Editing an antibody Fv against TusB

Target, the protein TusB from Endozoicomonadaceae bacterium Pac_P3-11-1: MNTLHIVNKPGSPLALCQRAILPDDGILFIEDGVYCIKENLDDMKNLTQEQSIYCLKTDCQARGIVTIHPHISVIDYDIFVTLSCQYDQVISWF

Starting antibody Fv: VH: QVQLQESGPGLVAPSQSLSITCTVSGFSLIAYPMNWVRQPPGKGLEWLGMIQVNGSTVYNSALKSRLSISKDNSKSQVFLKMNSLHTDDTARYYCARQAGFQLAYWGQGTTVTVSS VL: DIVLTQSPASLSASVGETVTITCRASGNVDDLFAWYQQKQGKSPQLLVYYVDDLKDGVPSRFSGSGSGTQYSLKINSLQPDDFGSYYCQHSYWPPTFGGGTKLEIK

The two are predicted to dock like this:
Amino acid sequence: MNTLHIVNKPGSPLALCQRAILPDDGILFIEDGVYCIKENLDDMKNLTQEQSIYCLKTDCQARGIVTIHPHISVIDYDIFVTLSCQYDQVISWF
Amino acid sequence: QVQLQESGPGLVAPSQSLSITCTVSGFSLIAYPMNWVRQPPGKGLEWLGMIQVNGSTVYNSALKSRLSISKDNSKSQVFLKMNSLHTDDTARYYCARQAGFQLAYWGQGTTVTVSS
Amino acid sequence: DIVLTQSPASLSASVGETVTITCRASGNVDDLFAWYQQKQGKSPQLLVYYVDDLKDGVPSRFSGSGSGTQYSLKINSLQPDDFGSYYCQHSYWPPTFGGGTKLEIK
Repeated sequence: MNTLHIVNKPGSPLALCQRAILPDDGILFIEDGVYCIKENLDDMKNLTQEQSIYCLKTDCQARGIVTIHPHISVIDYDIFVTLSCQYDQVISWF
Repeated sequence: QVQLQESGPGLVAPSQSLSITCTVSGFSLIAYPMNWVRQPPGKGLEWLGMIQVNGSTVYNSALKSRLSISKDNSKSQVFLKMNSLHTDDTARYYCARQAGFQLAYWGQGTTVTVSS
Repeated sequence: DIVLTQSPASLSASVGETVTITCRASGNVDDLFAWYQQKQGKSPQLLVYYVDDLKDGVPSRFSGSGSGTQYSLKINSLQPDDFGSYYCQHSYWPPTFGGGTKLEIK
């Protein structure tokens, strides 16, 4: 029904995710994927306002990403686990 | 189906506090940020604040000193508290679910009148 | 904070006419821009997001346009159900709404 998409780096993984993502899906940025939210919002504007956008707090902190657009949900591992159970499926784009 | 319903006190005296509860169904508060917006009678919409998935809050800077937003994920409830009420705080108060950058789902709102 | 100046504040039109509502931002909002409709006594409903994307179920006679600091909502062939208030909104940070446009039947 709805999918949690996990993206771990910019470039091809994000581009492939954008082709597959549907309304009511969520997208979670982990590892180097968190750079997608820092560099500019243009790539994320292709994700309509119908998707939930998350990023992993520890990966942002490790990369010095401290200013994050407030509409993007910063989550810890506990919330990540809960989201993985709440979405119907999880797809990784590595 | 996504539903949001606000419940508030109706009438409150100036200098008192208001508390409004938003009860949600059809989705989990763990997955979606929640927003509060108000509308004075005959006037436009004013964003009040947001509670993020992780519980952190951001407020309208003009009202920040008087606002508190909290939630209880297990009860599917979001709470708005506003202290030191003025008659200018008379408005219809809405909760709204965020998806991405916009407010796609709104409650029906509850009217709060601040009057002696 | 970015101020949205919405015009006109009110507008009278007949069924079948085409109307345009405009909204000017005091700074660039990176096209994080939406339009809401609010009928009398009801809560706002999202019509258009990301400048020109229609929410599911919104008739194609609604269209959004604009970039940078200048945005418009156009309603072709007005229907009786279209009368009410319209609000622009940006989601750059922090979100703010325009002052609204009341669209009344002539």

Antibody residues carry H: or L: for the heavy or light chain and are numbered sequentially along each; target residues have no prefix. All structures and binding outcomes here are computed, not measured.

The site includes a target loop holding His69, Pro70 and His71, strands bearing Tyr54 and Ser73, a polar loop from Thr48 to Gln51, and helical residues such as Lys45 and Thr82. Each trial is compared with the parent, the best design up to that point.

1. H:A31N + H:V53H makes the modelled interaction much weaker. In the parent, the backbone of H:Ala31 in CDR-H1 hydrogen bonds to Tyr54, and H:Val53 in CDR-H2 rests against Ser73. With larger polar residues at both positions, the antibody cannot be placed reliably, so there are no new contacts to explain the loss.

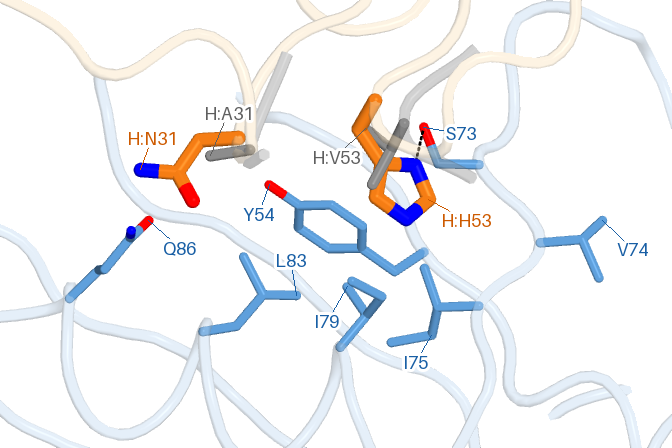
H:V53H and H:A31N near Tyr54, Ser73 and Val74, with old side chains in gray, new ones in orange and target residues in blue. Only one of the repeated predictions is pictured each time, with dashes for its possible hydrogen bonds; a bond that most other predictions lack is treated as absent in the text.

2. With H:V53Q + H:F101S, the modelled interface deteriorates sharply. H:Phe101 in CDR-H3 lies against Ile53, His69 and His71, a surface that serine is probably too small to cover. The binding geometry is again uncertain. Both trials so far put a larger polar residue in place of H:Val53, which makes that change suspect, though neither isolates it.

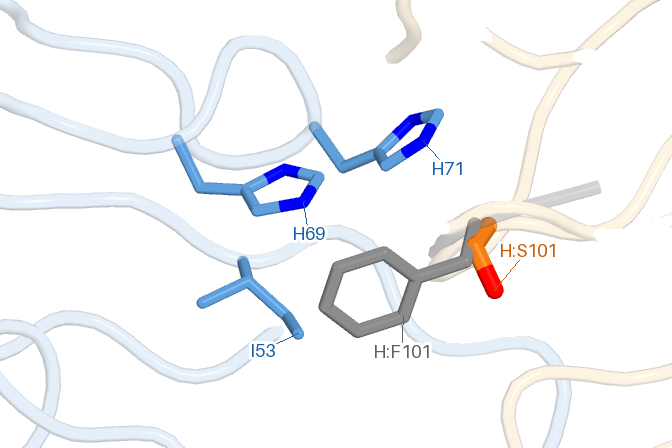
H:F101S with Ile53, His69 and His71.

3. L:Y49F + L:Y92F comes out level in the prediction. The ring at framework position L:49 shifts its contact from Gln49 to Glu50, while the one at L:92 in CDR-L3 still only grazes His69. Neither hydroxyl seems to matter much here, and the parent stays.

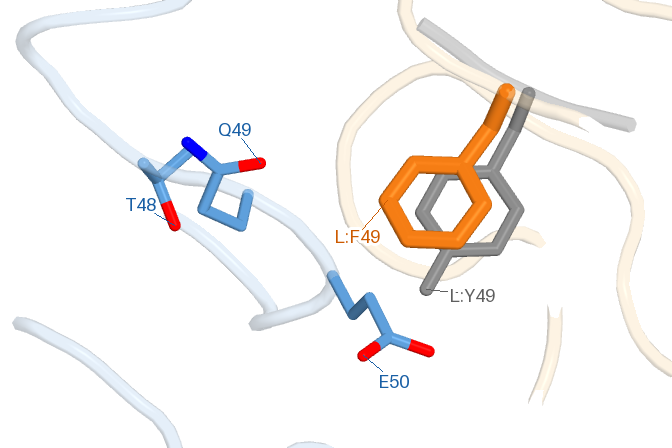
L:Y49F with Thr48, Gln49 and Glu50.

4. The modelled interaction gets weaker with H:Y32D + L:L32H. Both original residues, in CDR-H1 and CDR-L1, touch the target only lightly. H:Asp32 now hydrogen bonds to Ser52 and L:His32 leans on Leu41, but H:Gln52 loses its packing against Ser73. The new contacts may not make up for that disturbance.

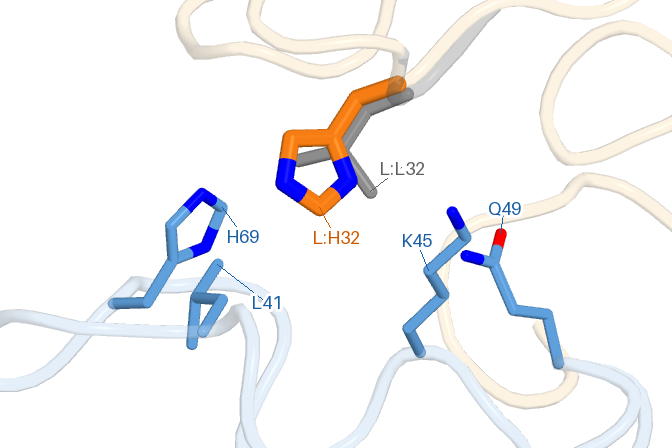
L:L32H with Leu41, Lys45 and His69.

5. H:Y32G comes out behind in the prediction. The tyrosine only brushes Ser52, and glycine only brushes Tyr54. Nearby CDR-H1 residues pick up contacts with Leu83 and Gln86, yet H:Gln52 loses both its hydrogen bond and its packing with Ser73. Since both replacements of H:Tyr32 accompany a loss at Ser73, the ring may help position the heavy-chain loops.

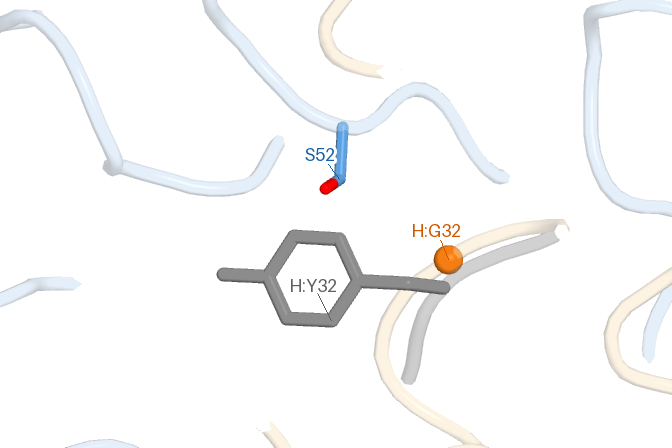
H:Y32G with Ser52.

6. H:M50L leaves the modelled interface about as good as before. The CDR-H2 methionine sits against Pro70, whereas the shorter leucine hardly reaches Pro70 or His71. H:Phe101 gains contact with Ile72, perhaps offsetting the looser fit. The edit is not kept.

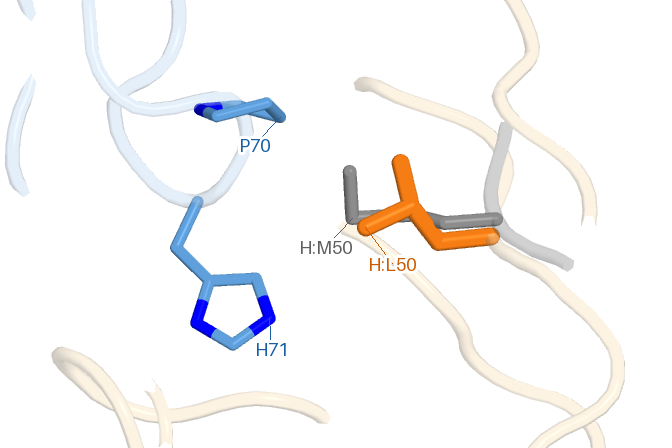
H:M50L with Pro70 and His71.

7. H:N54S + L:Y49G makes no real difference to the modelled interaction. Serine gives up the hydrogen bond from H:Asn54 in CDR-H2 to the Val74 backbone, and glycine removes the ring that lay against Gln49. Neither contact appears essential, but the parent is unchanged.

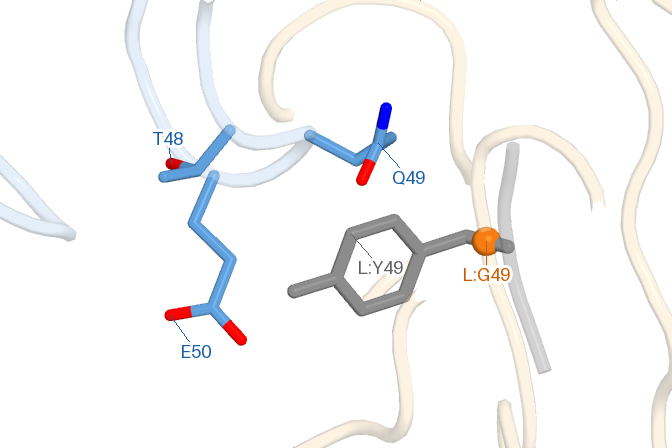
L:Y49G with Thr48, Gln49 and Glu50.

8. With L:P95F, the modelled interface improves. The CDR-L3 proline has no lasting contact with the target, while phenylalanine reaches His71. H:Gln98 loses its packing against that histidine and its hydrogen bond to the backbone there. A broad aromatic face against the imidazole ring is plausibly worth the trade, and this design becomes the parent.

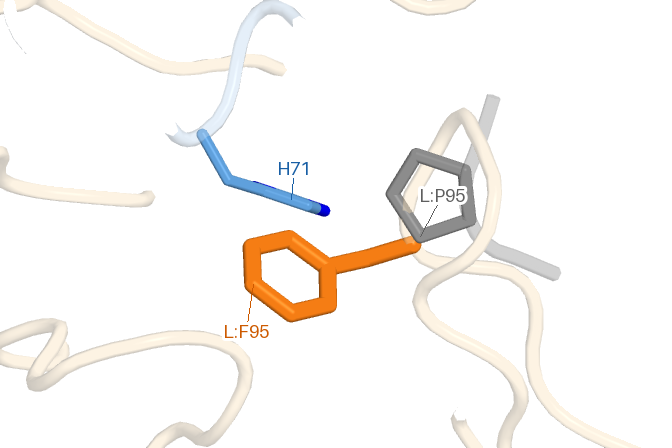
L:P95F with His71.

9. H:A31Q + H:A99L comes out ahead in the prediction. H:Gln31 keeps the backbone hydrogen bond to Tyr54 and extends to Leu83 and Tyr87. In CDR-H3, H:Leu99 covers Gln51 as well as the Glu50 that alanine touched. H:Tyr32 also gains a hydrogen bond to Asp24, though L:Trp93 slips off His71. The longer side chains probably bury more surface, and both are carried forward.

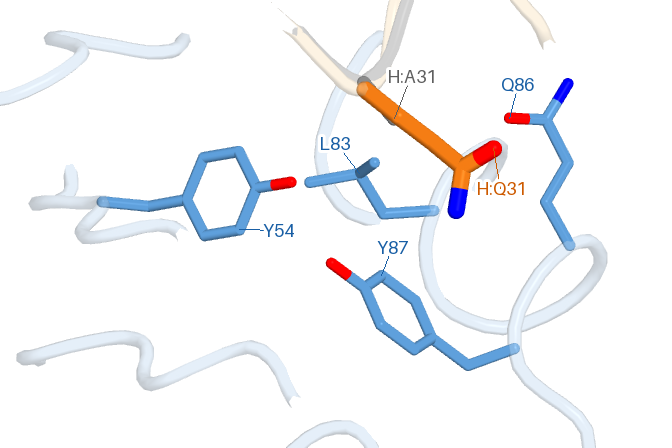
H:A31Q with Tyr54, Leu83, Gln86 and Tyr87.

10. The modelled interaction gets far weaker with H:M50R. Arginine replaces methionine's nonpolar contact at Pro70 with hydrogen bonds to His71 and the Pro70 backbone. Meanwhile, the hydrogen bonds from H:Ser28 to Gln86, H:Tyr32 to Asp24 and H:Gln52 to Ser73 disappear. Leucine was tolerated here, so a bulky charged group likely fits this spot poorly.

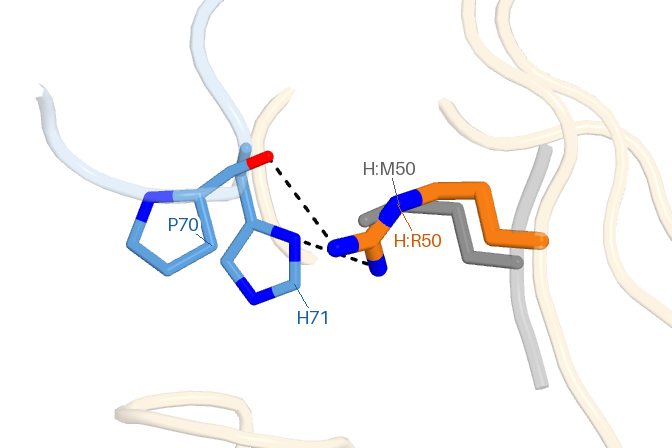
H:M50R with Pro70 and His71.

11. H:F101L + L:D53E ties with the parent in the prediction. Leucine keeps the phenylalanine's contacts with Leu41 and His71 and adds Gln49, but lets go of Thr48, Ile53 and His69. Position L:53 in CDR-L2 stays clear of the target with either acid. Small contacts appear elsewhere as the L:Lys55 salt bridge to Glu50 breaks. Leucine seems an adequate hydrophobic substitute, but neither edit is kept.

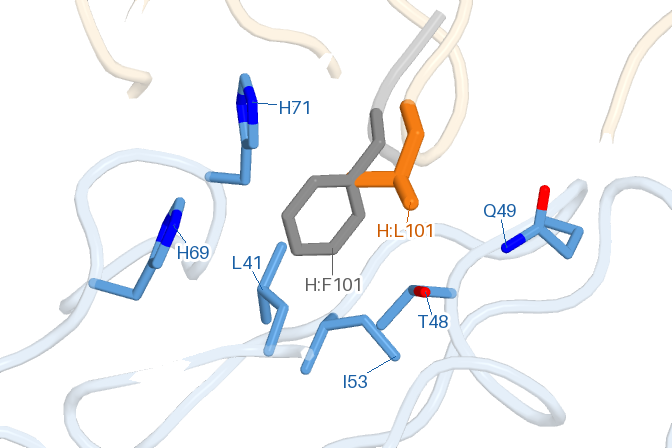
H:F101L with Leu41, Ile53, His69 and His71.

12. The modelled interface deteriorates with L:F95L. Leucine only skims His71, where phenylalanine made firm contact. L:Ser91 loses its backbone hydrogen bond to His71, and L:Lys55 its salt bridge to Glu50. H:Arg97 pairs with Asp24 and H:Gln98 bonds to the His71 backbone, apparently without compensating. Hydrophobicity alone seems insufficient at L:95.

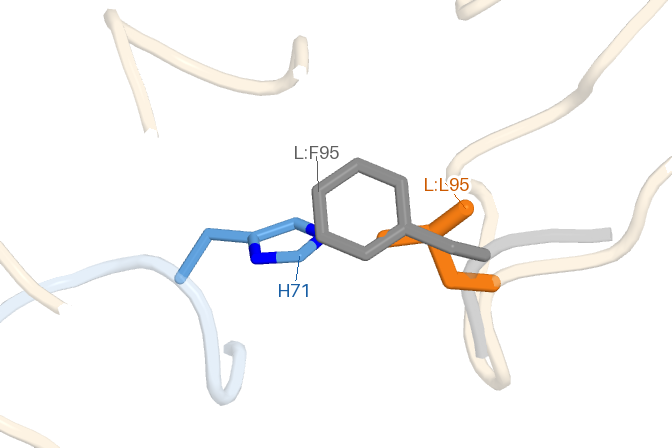
L:F95L with His71.

13. H:Q52M + H:F101I falls far behind in the prediction. H:Gln52 in CDR-H2 hydrogen bonds to Ser73 and the Pro70 backbone, whereas methionine merely lies against Pro70, a contact H:Met50 now loses. H:Ile101 touches Thr48 and His71 and forms a backbone hydrogen bond with Thr48, but leaves Leu41, Ile53 and His69. Losing the glutamine's amide is a likely cost, though isoleucine's branched shape could also contribute.

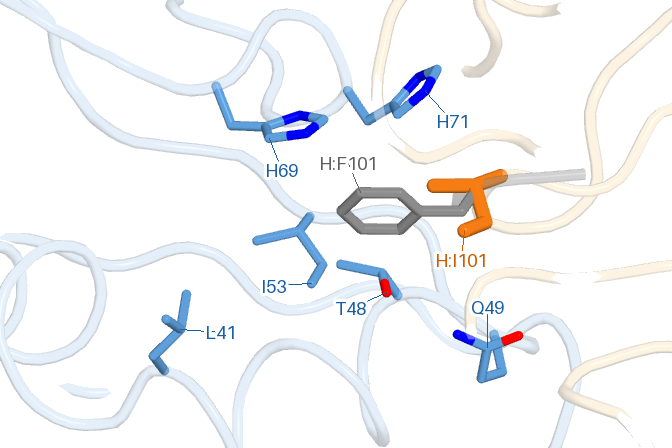
H:F101I with Leu41, Thr48, Ile53 and His71.

14. With H:N54D + L:P94G, the modelled interaction gets stronger. H:Asp54 gives up the hydrogen bond to Val74 and sits loosely near Lys57, whose charge may suit it. L:Pro94 had no regular contact, but glycine's backbone hydrogen bonds to His71, plausibly because glycine frees CDR-L3 and supplies the NH that proline lacks. H:Gln52 and H:Gln98 gain bonds to the His71 backbone, while some other hydrogen bonds lapse. The edits enter the parent together, their shares of the gain unresolved.

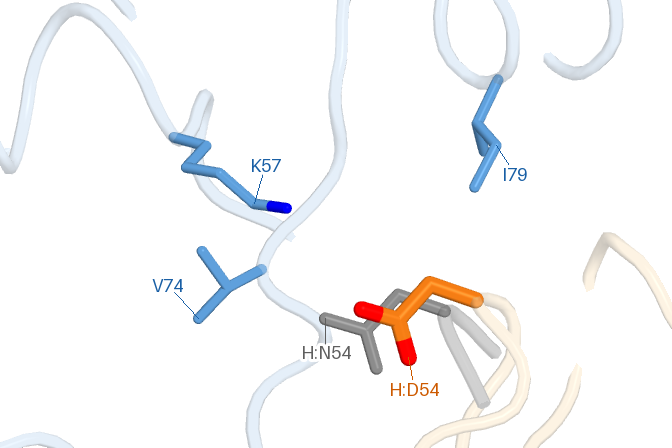
H:N54D with Lys57, Val74 and Ile79.

15. H:V58Y + H:R97P makes the modelled interface much worse. Tyrosine in CDR-H2 presses against Pro70, which valine only grazed, and proline removes the arginine's faint contact with Asp24. H:Gln31 also loses Leu83 and Gln86, despite gains for H:Ile30 and H:Gln98. Proline at the base of CDR-H3 may distort that loop, although the tyrosine cannot be ruled out.

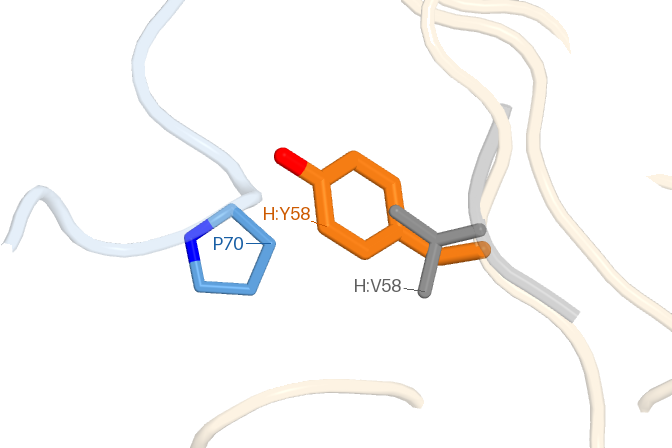
H:V58Y with Pro70.

16. L:F95Y leaves the modelled interaction essentially unchanged. Tyrosine lies against His71 just as phenylalanine does. Set beside the proline and leucine results, this suggests that the aromatic ring is what counts and the hydroxyl adds little. Phenylalanine stays.

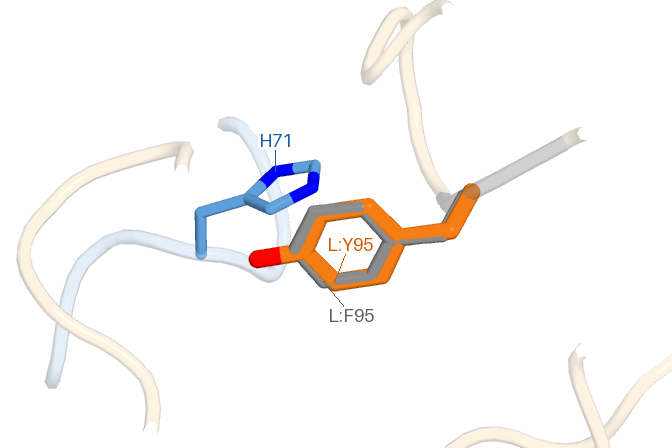
L:F95Y with His71.

17. L:D30I comes out behind in the prediction. The CDR-L1 aspartate touches Asp42, putting negative charges close together, and isoleucine contacts Leu41 instead. That looks favorable, and the local contacts do not explain the result. Among several shifts elsewhere, L:Leu32 leaves Met44 and H:Gln52 loses its bond to the His71 backbone, which may matter more.

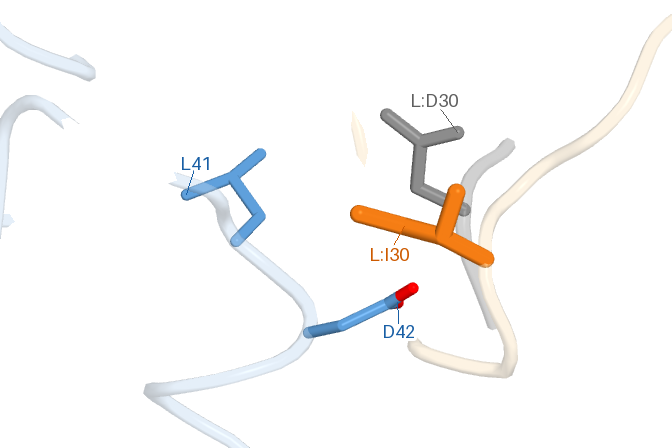
L:D30I with Leu41 and Asp42.

18. With H:L99S + L:F95Y, the modelled interface holds steady. Serine makes only slight contact with Glu50 and Gln51, tyrosine keeps a ring against His71, and H:Met50 loses Pro70. Since L:F95Y alone was neutral, H:Leu99 seems to contribute little, hinting that H:Gln31 mattered more in trial 9. The parent is retained.

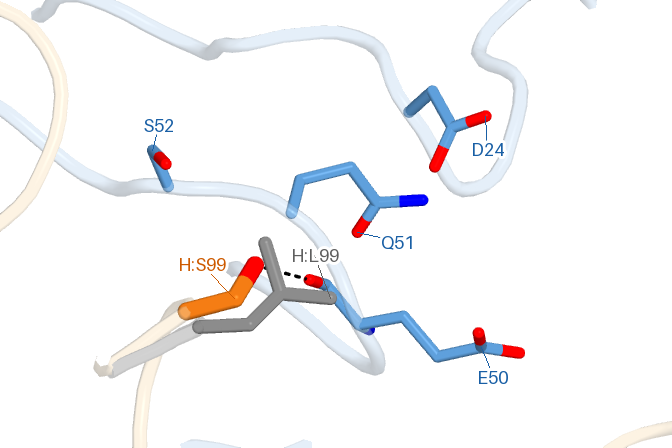
H:L99S with Glu50, Gln51 and Ser52.

The best design is the one from trial 14, carrying H:A31Q + H:N54D + H:A99L + L:P94G + L:P95F. It comes out far ahead of the starting antibody in the prediction, and its interface is modelled with confidence.

Final sequence: VH: QVQLQESGPGLVAPSQSLSITCTVSGFSLIQYPMNWVRQPPGKGLEWLGMIQVDGSTVYNSALKSRLSISKDNSKSQVFLKMNSLHTDDTARYYCARQLGFQLAYWGQGTTVTVSS VL: DIVLTQSPASLSASVGETVTITCRASGNVDDLFAWYQQKQGKSPQLLVYYVDDLKDGVPSRFSGSGSGTQYSLKINSLQPDDFGSYYCQHSYWGFTFGGGTKLEIK

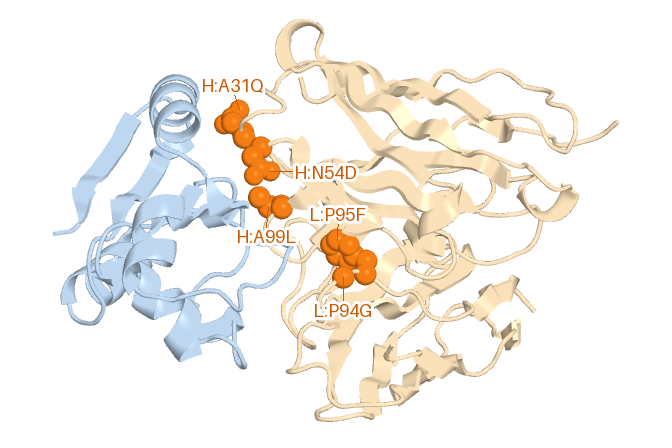
The final complex, with the target in pale blue, the antibody in pale orange and side chains that differ from the start as orange spheres.

The predictions favor a binder that surrounds the target's His69 to His71 loop. The clearest preference is an aromatic ring at L:95 against His71, with glycine at L:94 offering a backbone hydrogen bond and L:Trp93 covering the adjoining residues. On the heavy chain, they favor a sizeable hydrophobic residue at H:101, a nonpolar one at H:50 beside Pro70, and glutamine at H:52 to bond with Ser73 and the loop backbone. Glutamine at H:31 appears useful for reaching Leu83 and Gln86, with tyrosine retained next to it at H:32. Positions H:54, H:99 and L:49 look more forgiving.

The predictions argue against arginine at H:50, leucine at L:95, glycine at H:32 and isoleucine at L:30, even though that last edit removes an apparent charge clash. Larger polar residues at H:53, methionine at H:52, serine or isoleucine at H:101 and proline at H:97 also warrant caution, although each was tried only alongside another edit.